# Side-chain changes in a minibinder against a Bacillales ASCH domain-containing protein

The target is an ASCH domain-containing protein from Bacillales.

Target sequence: MRAVTIRQPWATLIALGEKRFETRSWATKHRGAIAIHAGKAVDKKACAHPAIKTILSKHGYSTPNDLPIGAVIATGVLMDCWQSFIQEAQVVLESAGRIKNITAFEESLGDYTEGRYAWELDQMNILQKPIPAKGYLSLWNWEESIEGN

Starting minibinder sequence: NKELERVDQSLRDFLAEQLPLQKELGQDKSAAQILRDLVKDEAADGLVNPEQKKVADRVIAEFQ

Every structure and outcome described here is a computational prediction, not a measurement.

## Binder helices 1 and 3

The Q18W mutant is far inferior to the starting design by the score. In helix 1 of the binder, Gln18 hydrogen-bonds to the backbone of target Ala27, whereas tryptophan finds no stable partner. The likely explanation is that a slim, flexible amide can reach this backbone group in a way that a bulky indole cannot. The starting design remains the running best.

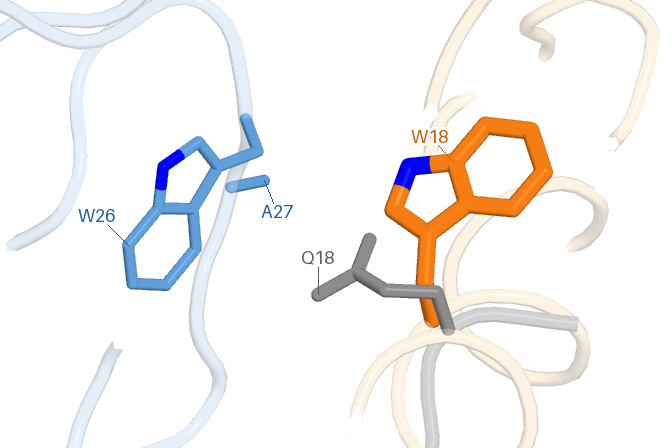
Q18W is shown with the old side chain in gray, the new one in orange, and target Trp26 and Ala27 in blue. The close-ups each come from a single predicted structure, whose polar contacts are dashed; the text counts only contacts that most of the models share.

Q52V, in helix 3, is superior by the score and becomes the running best. Neither glutamine nor valine has a lasting contact with the target here. Elsewhere, binder Leu25 comes to rest against target Tyr117, and binder Ser10 leaves target Leu137. The change may adjust how the helices sit, but the contacts give no direct explanation for the gain.

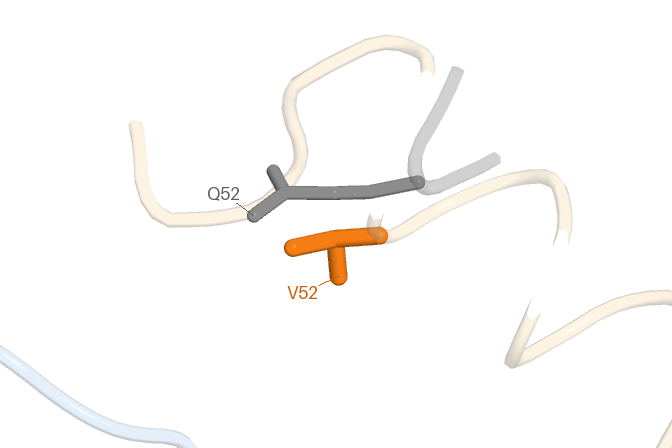
The Q52V site has no target residue near enough to be drawn.

L11Y gives a mutant far inferior to the running best, and it is discarded. Both leucine and tyrosine at this helix 1 position lie against target Leu137, but in the mutant binder Leu38 loses its contact with target Ser138. Leucine against leucine is a compact hydrophobic pairing, and the larger phenol ring may disturb the packing of helix 2 beside it.

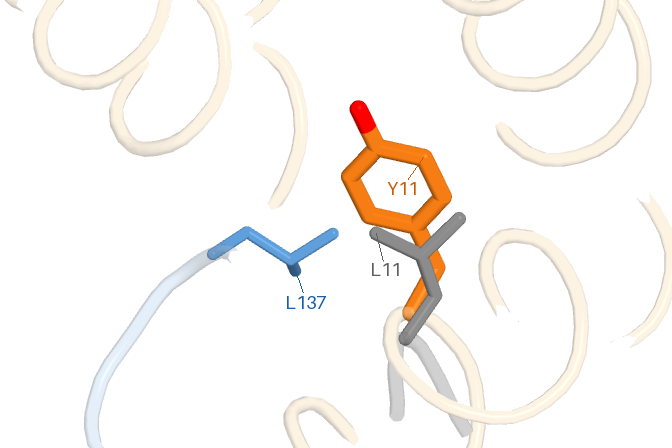
L11Y is shown beside target Leu137.

E51A leaves the score essentially level and is not kept. Neither residue at this helix 3 position engages the target steadily, which suggests that the carboxylate contributes little to predicted binding.

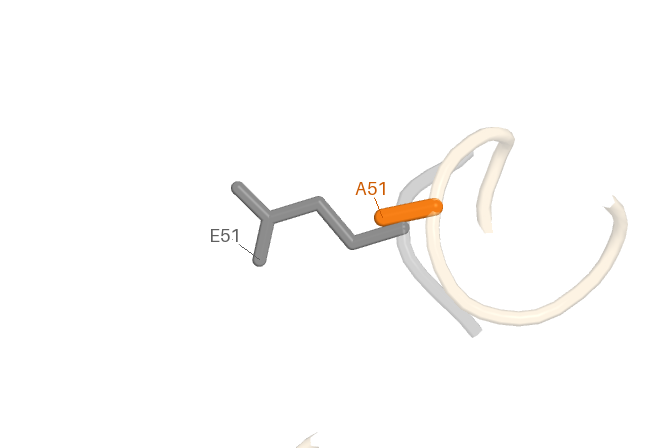
The E51A site appears without target residues, none being close by.

## Binder helix 2 and its flanking helices

The E42F mutant is far inferior by the score. Binder Glu42, in helix 2, forms a salt bridge with target Arg24, lies against target Leu137 and hydrogen-bonds to the backbone of target Ser138. Phenylalanine touches target Trp26, Leu137 and Ser138 but can make neither polar interaction. Added nonpolar contact appears to be a poor exchange for a well-paired carboxylate, and the glutamate stays.

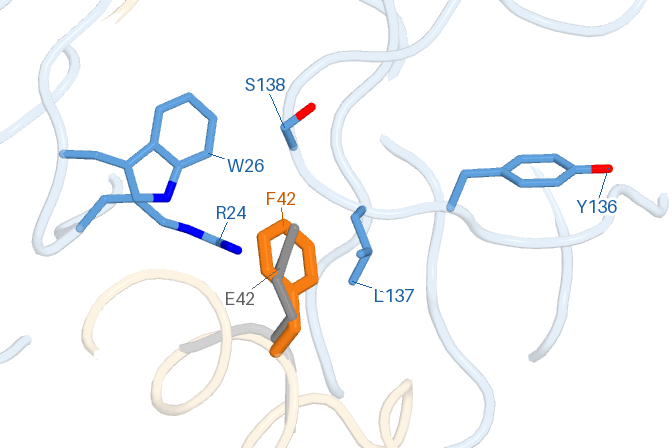
E42F is shown among target Arg24, Trp26, Tyr136, Leu137 and Ser138.

With D37E, also in helix 2, the score is comparable to that of the running best. Binder residue 37 hydrogen-bonds to target Ser25 through its own backbone, so the bond survives the longer side chain. A salt bridge also appears between binder Asp45 and target Arg7, without evident benefit. The change is not carried forward.

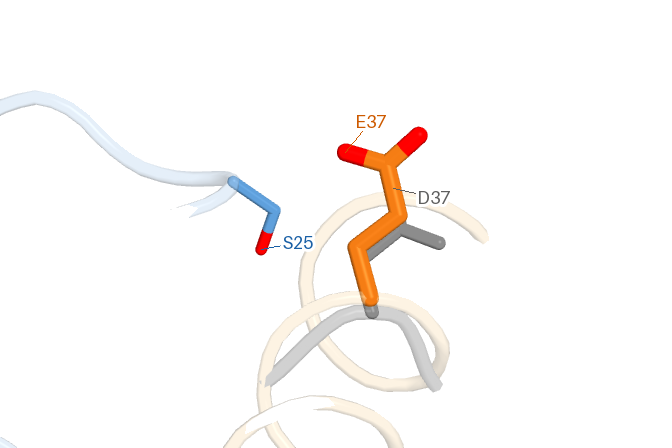
D37E is shown next to target Ser25.

E42R proves inferior by the score and is dropped. Arginine keeps the contact with target Leu137 and hydrogen-bonds to the backbones of target Thr5 and Leu137, but it puts a positive charge near target Arg24 in place of the salt bridge. Helix 1 gains contacts, including a salt bridge from binder Glu17 to target Arg2. Helix 2 loses the backbone hydrogen bonds from binder Asp37 and Ala44 to target Ser25 and Arg7, respectively, and binder Leu38 parts from target Ser138. Together with E42F, this suggests that position 42 needs a negative charge facing target Arg24.

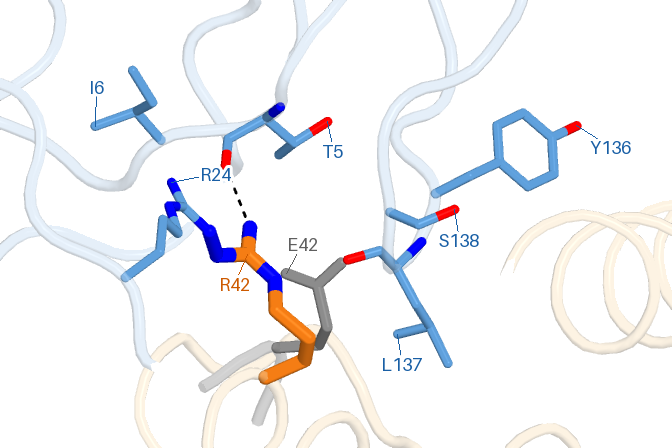
E42R is shown with target Thr5, Ile6, Arg24, Tyr136, Leu137 and Ser138.

The V7P mutant is inferior to the running best and is set aside. Valine and proline alike only graze target Leu137, but the adjacent binder Arg6 loses its hydrogen bond and packing with target Tyr136. Proline lacks the backbone NH that a helix uses for hydrogen bonding, so it plausibly distorts this early part of helix 1.

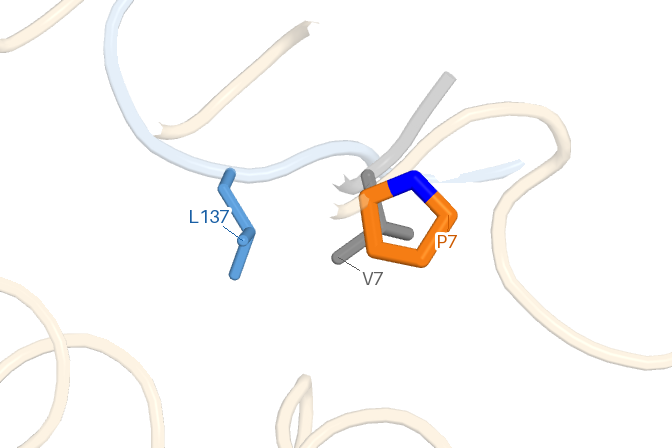
V7P is shown near target Leu137.

V59I makes no appreciable difference to the score, and valine is retained. This helix 3 position has no persistent target contact with either branched side chain. The hydrogen bond from binder Arg6 to target Tyr136 disappears here too, which suggests that its loss alone does not account for the V7P result.

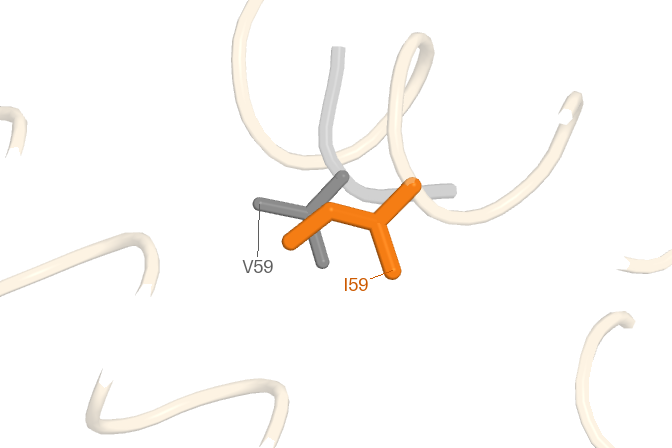
The V59I site is shown, with no target residue within drawing range.

By the score, L38E is far inferior, and it is not adopted. Binder Leu38, in helix 2, nestles against target Trp26 and Ser138. Glutamate still touches Ser138 and forms hydrogen bonds to its backbone and to target Trp26, but it gives up the hydrophobic packing on that tryptophan. These bonds probably fail to repay the cost of drawing a charge out of water and into a partly nonpolar site.

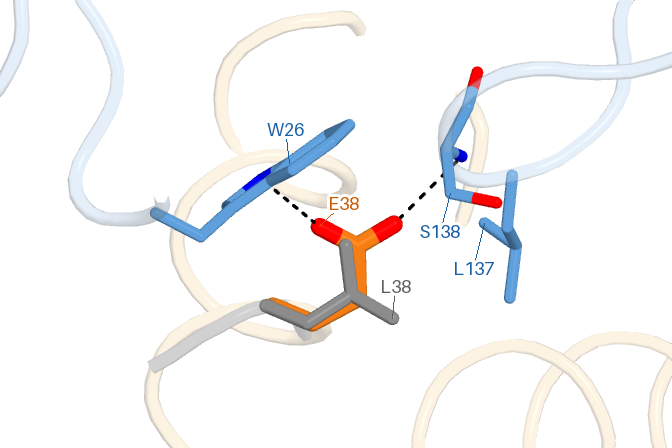
L38E is shown with target Trp26, Leu137 and Ser138.

The D45Q mutant is superior by the score, and the change joins Q52V in the running best. Binder Asp45, at the end of helix 2, touches target Ile6, hydrogen-bonds to the backbone of target Arg7 and forms a salt bridge with target Arg24. Glutamine preserves the backbone bond and lies against Arg24 without a charge pair, while binder Asp41 gains a hydrogen bond to target Trp26. With binder Glu42 already paired to that arginine, a longer, neutral side chain may fit better than another acid.

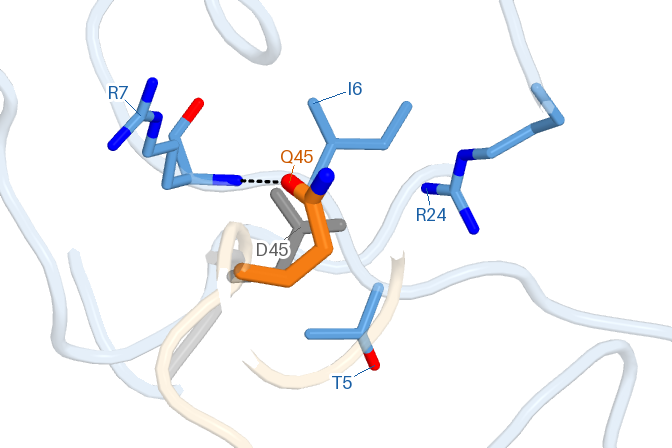
D45Q is shown with target Thr5, Ile6, Arg7 and Arg24.

K53Q scores on a par with the new running best and is not retained. Neither lysine nor glutamine at this helix 3 position holds a contact with the target, consistent with the charge mattering little.

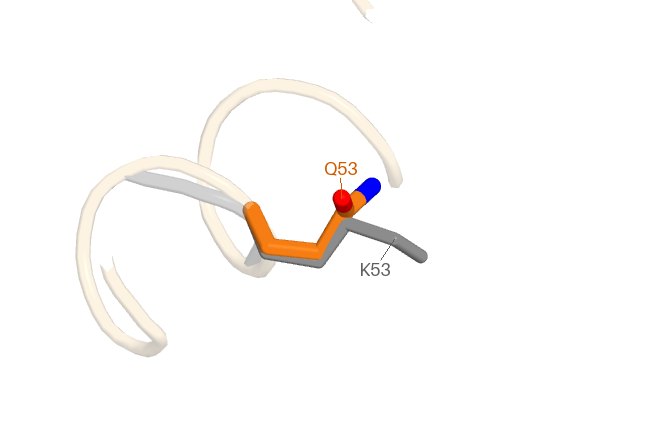
The K53Q site lies too far from the target for any target residue to be drawn.

## The target surfaces around Tyr117, Trp26 and Arg7

A mutant combining L25R, L38F and A44E is superior by the score, and all three changes pass into the running best. At the end of helix 1, binder Arg25 keeps leucine's contact with target Tyr117 and adds a hydrogen bond to the backbone of target Cys81, despite approaching the positive charge of target Arg31. Binder Phe38 covers target Leu137 as well as Trp26 and Ser138, as might be expected of a broader hydrophobic side chain. In helix 2, binder Glu44 only brushes target Arg7 and Ala41, and the hydrogen bond from alanine's backbone to Arg7 is gone.

The surrounding contacts also shift. Binder Gln18 now meets target Trp26, binder Gln22 meets target Tyr117, and binder Gln27 hydrogen-bonds to the backbone of target Gly115. Binder Arg6 and Leu11 release target Tyr136 and Leu137, respectively. Because the changes arrive together, the gain cannot be assigned to any one of them.

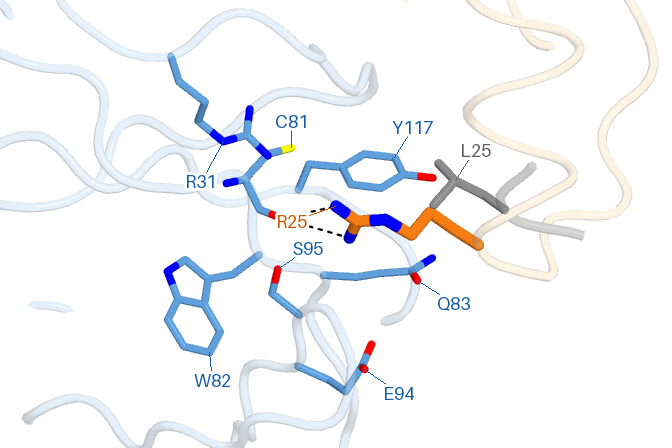
L25R is shown with nearby target residues, including Arg31, Cys81 and Tyr117.

Together, E24Y, F38H and Q45E are inferior by the score, and none is kept. Binder position 24, in helix 1, has no stable target contact before or after. Binder His38 touches and hydrogen-bonds to target Trp26 and Ser138 but lacks phenylalanine's contact with target Leu137. Binder Glu45 keeps the bond to the backbone of target Arg7 and adds salt bridges with target Arg7 and Arg24, while coming close to the negative charge of target Glu22. The result agrees with the earlier preferences for a nonpolar residue at 38 and a neutral one at 45, although this mutant isolates neither.

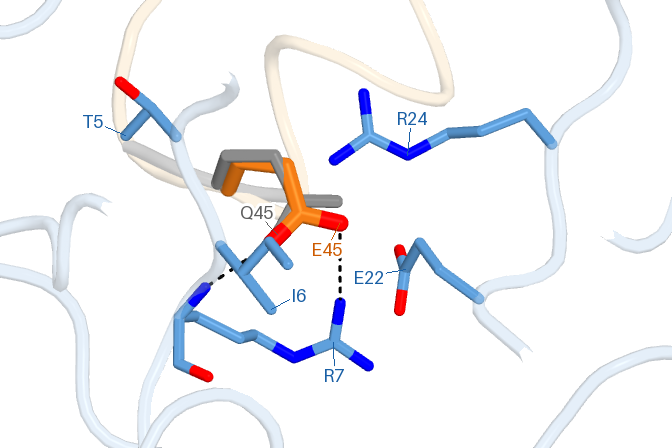
Q45E is shown with target Thr5, Ile6, Arg7, Glu22 and Arg24.

The mutant carrying F14T, R25I and D37L is inferior to the running best, which stands. Binder Phe14, in helix 1, rests on target Trp26, whereas the smaller threonine merely skims target Ser138. Binder Ile25 still touches target Tyr117 and removes the like-charge approach to target Arg31, but it loses the bond to target Cys81. Binder Leu37 retains the backbone bond to target Ser25. Binder Leu21, Gln22 and Gln27 lose contacts with target Thr28, Tyr117 and Gly115, respectively, while binder Arg6 and Ser10 regain target Tyr136 and Leu137. Lost aromatic packing and a looser end of helix 1 are both plausible causes, but the three changes cannot be separated.

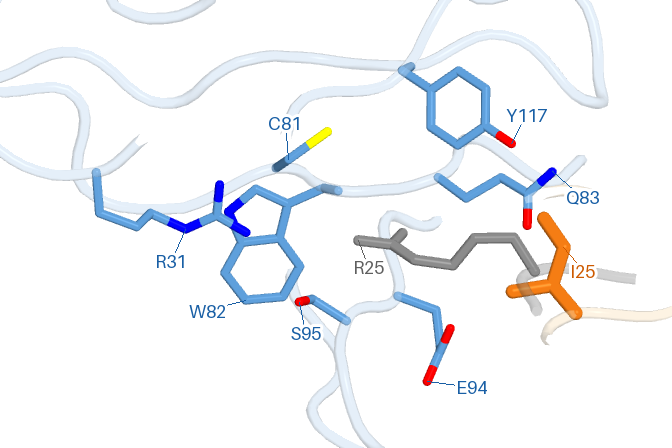
R25I is shown with target residues including Arg31, Cys81 and Tyr117.

## The binder loop after helix 2

G46V is inferior by the score, so glycine is retained. Binder Gly46 makes only glancing contact with target Ala41. Valine settles against target Thr5, which binder Gln45 and Leu47 both cease to touch. Leu47 also exchanges target Gly135 for target Lys40, and binder Asp41 gains packing with target Ser25. The branched side chain may displace its neighbours, or the turn may need a backbone shape that glycine adopts more easily.

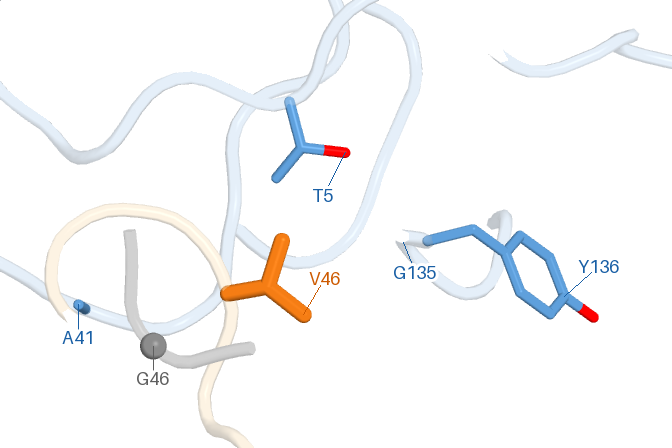
G46V is shown with target Thr5, Ala41, Gly135 and Tyr136.

## The interface as a whole

The overall best design carries L25R, L38F, A44E, D45Q and Q52V. It is far superior to the starting design by the score, and its interface is predicted with confidence.

Final minibinder sequence: NKELERVDQSLRDFLAEQLPLQKERGQDKSAAQILRDFVKDEAEQGLVNPEVKKVADRVIAEFQ

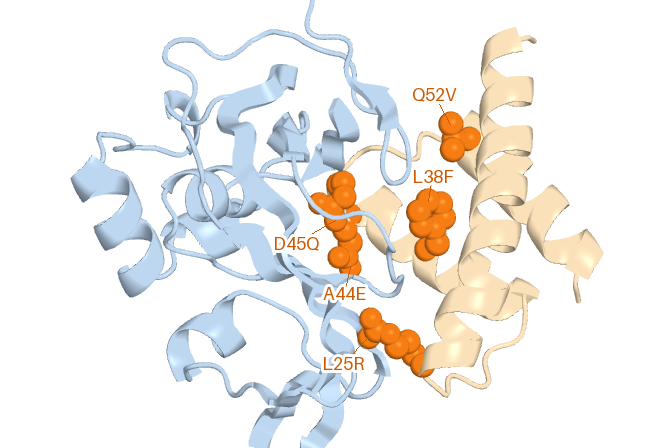
The final complex is shown with the target in pale blue, the binder in pale orange, and the side chains that differ from the start as orange spheres.

The predictions favor a binder that covers target Trp26 and Leu137 with hydrophobic side chains: phenylalanine at binder position 14, phenylalanine or leucine at 38, and leucine at 47. Beside this patch they favor glutamate at 42, paired with target Arg24, and glutamines at 18 and 45, which reach the target backbone at Ala27 and Arg7. The best model also has salt bridges from binder Glu3 and Asp41 to target Lys134 and Arg116, and binder Leu21 against target Ala27 to Lys29, though no mutant tests these positions. Binder Arg25, beside target Tyr117 and Cys81, is supported only as part of a combination, and binder Val52 is favored without a steady contact.

The predictions disfavor bulky aromatics at binder positions 11 and 18, loss of the acid at 42, an acid at 38, proline at 7 and valine in place of Gly46. Extra hydrogen bonds or salt bridges do not by themselves improve predicted binding, particularly when they come at the expense of hydrophobic packing on target Trp26.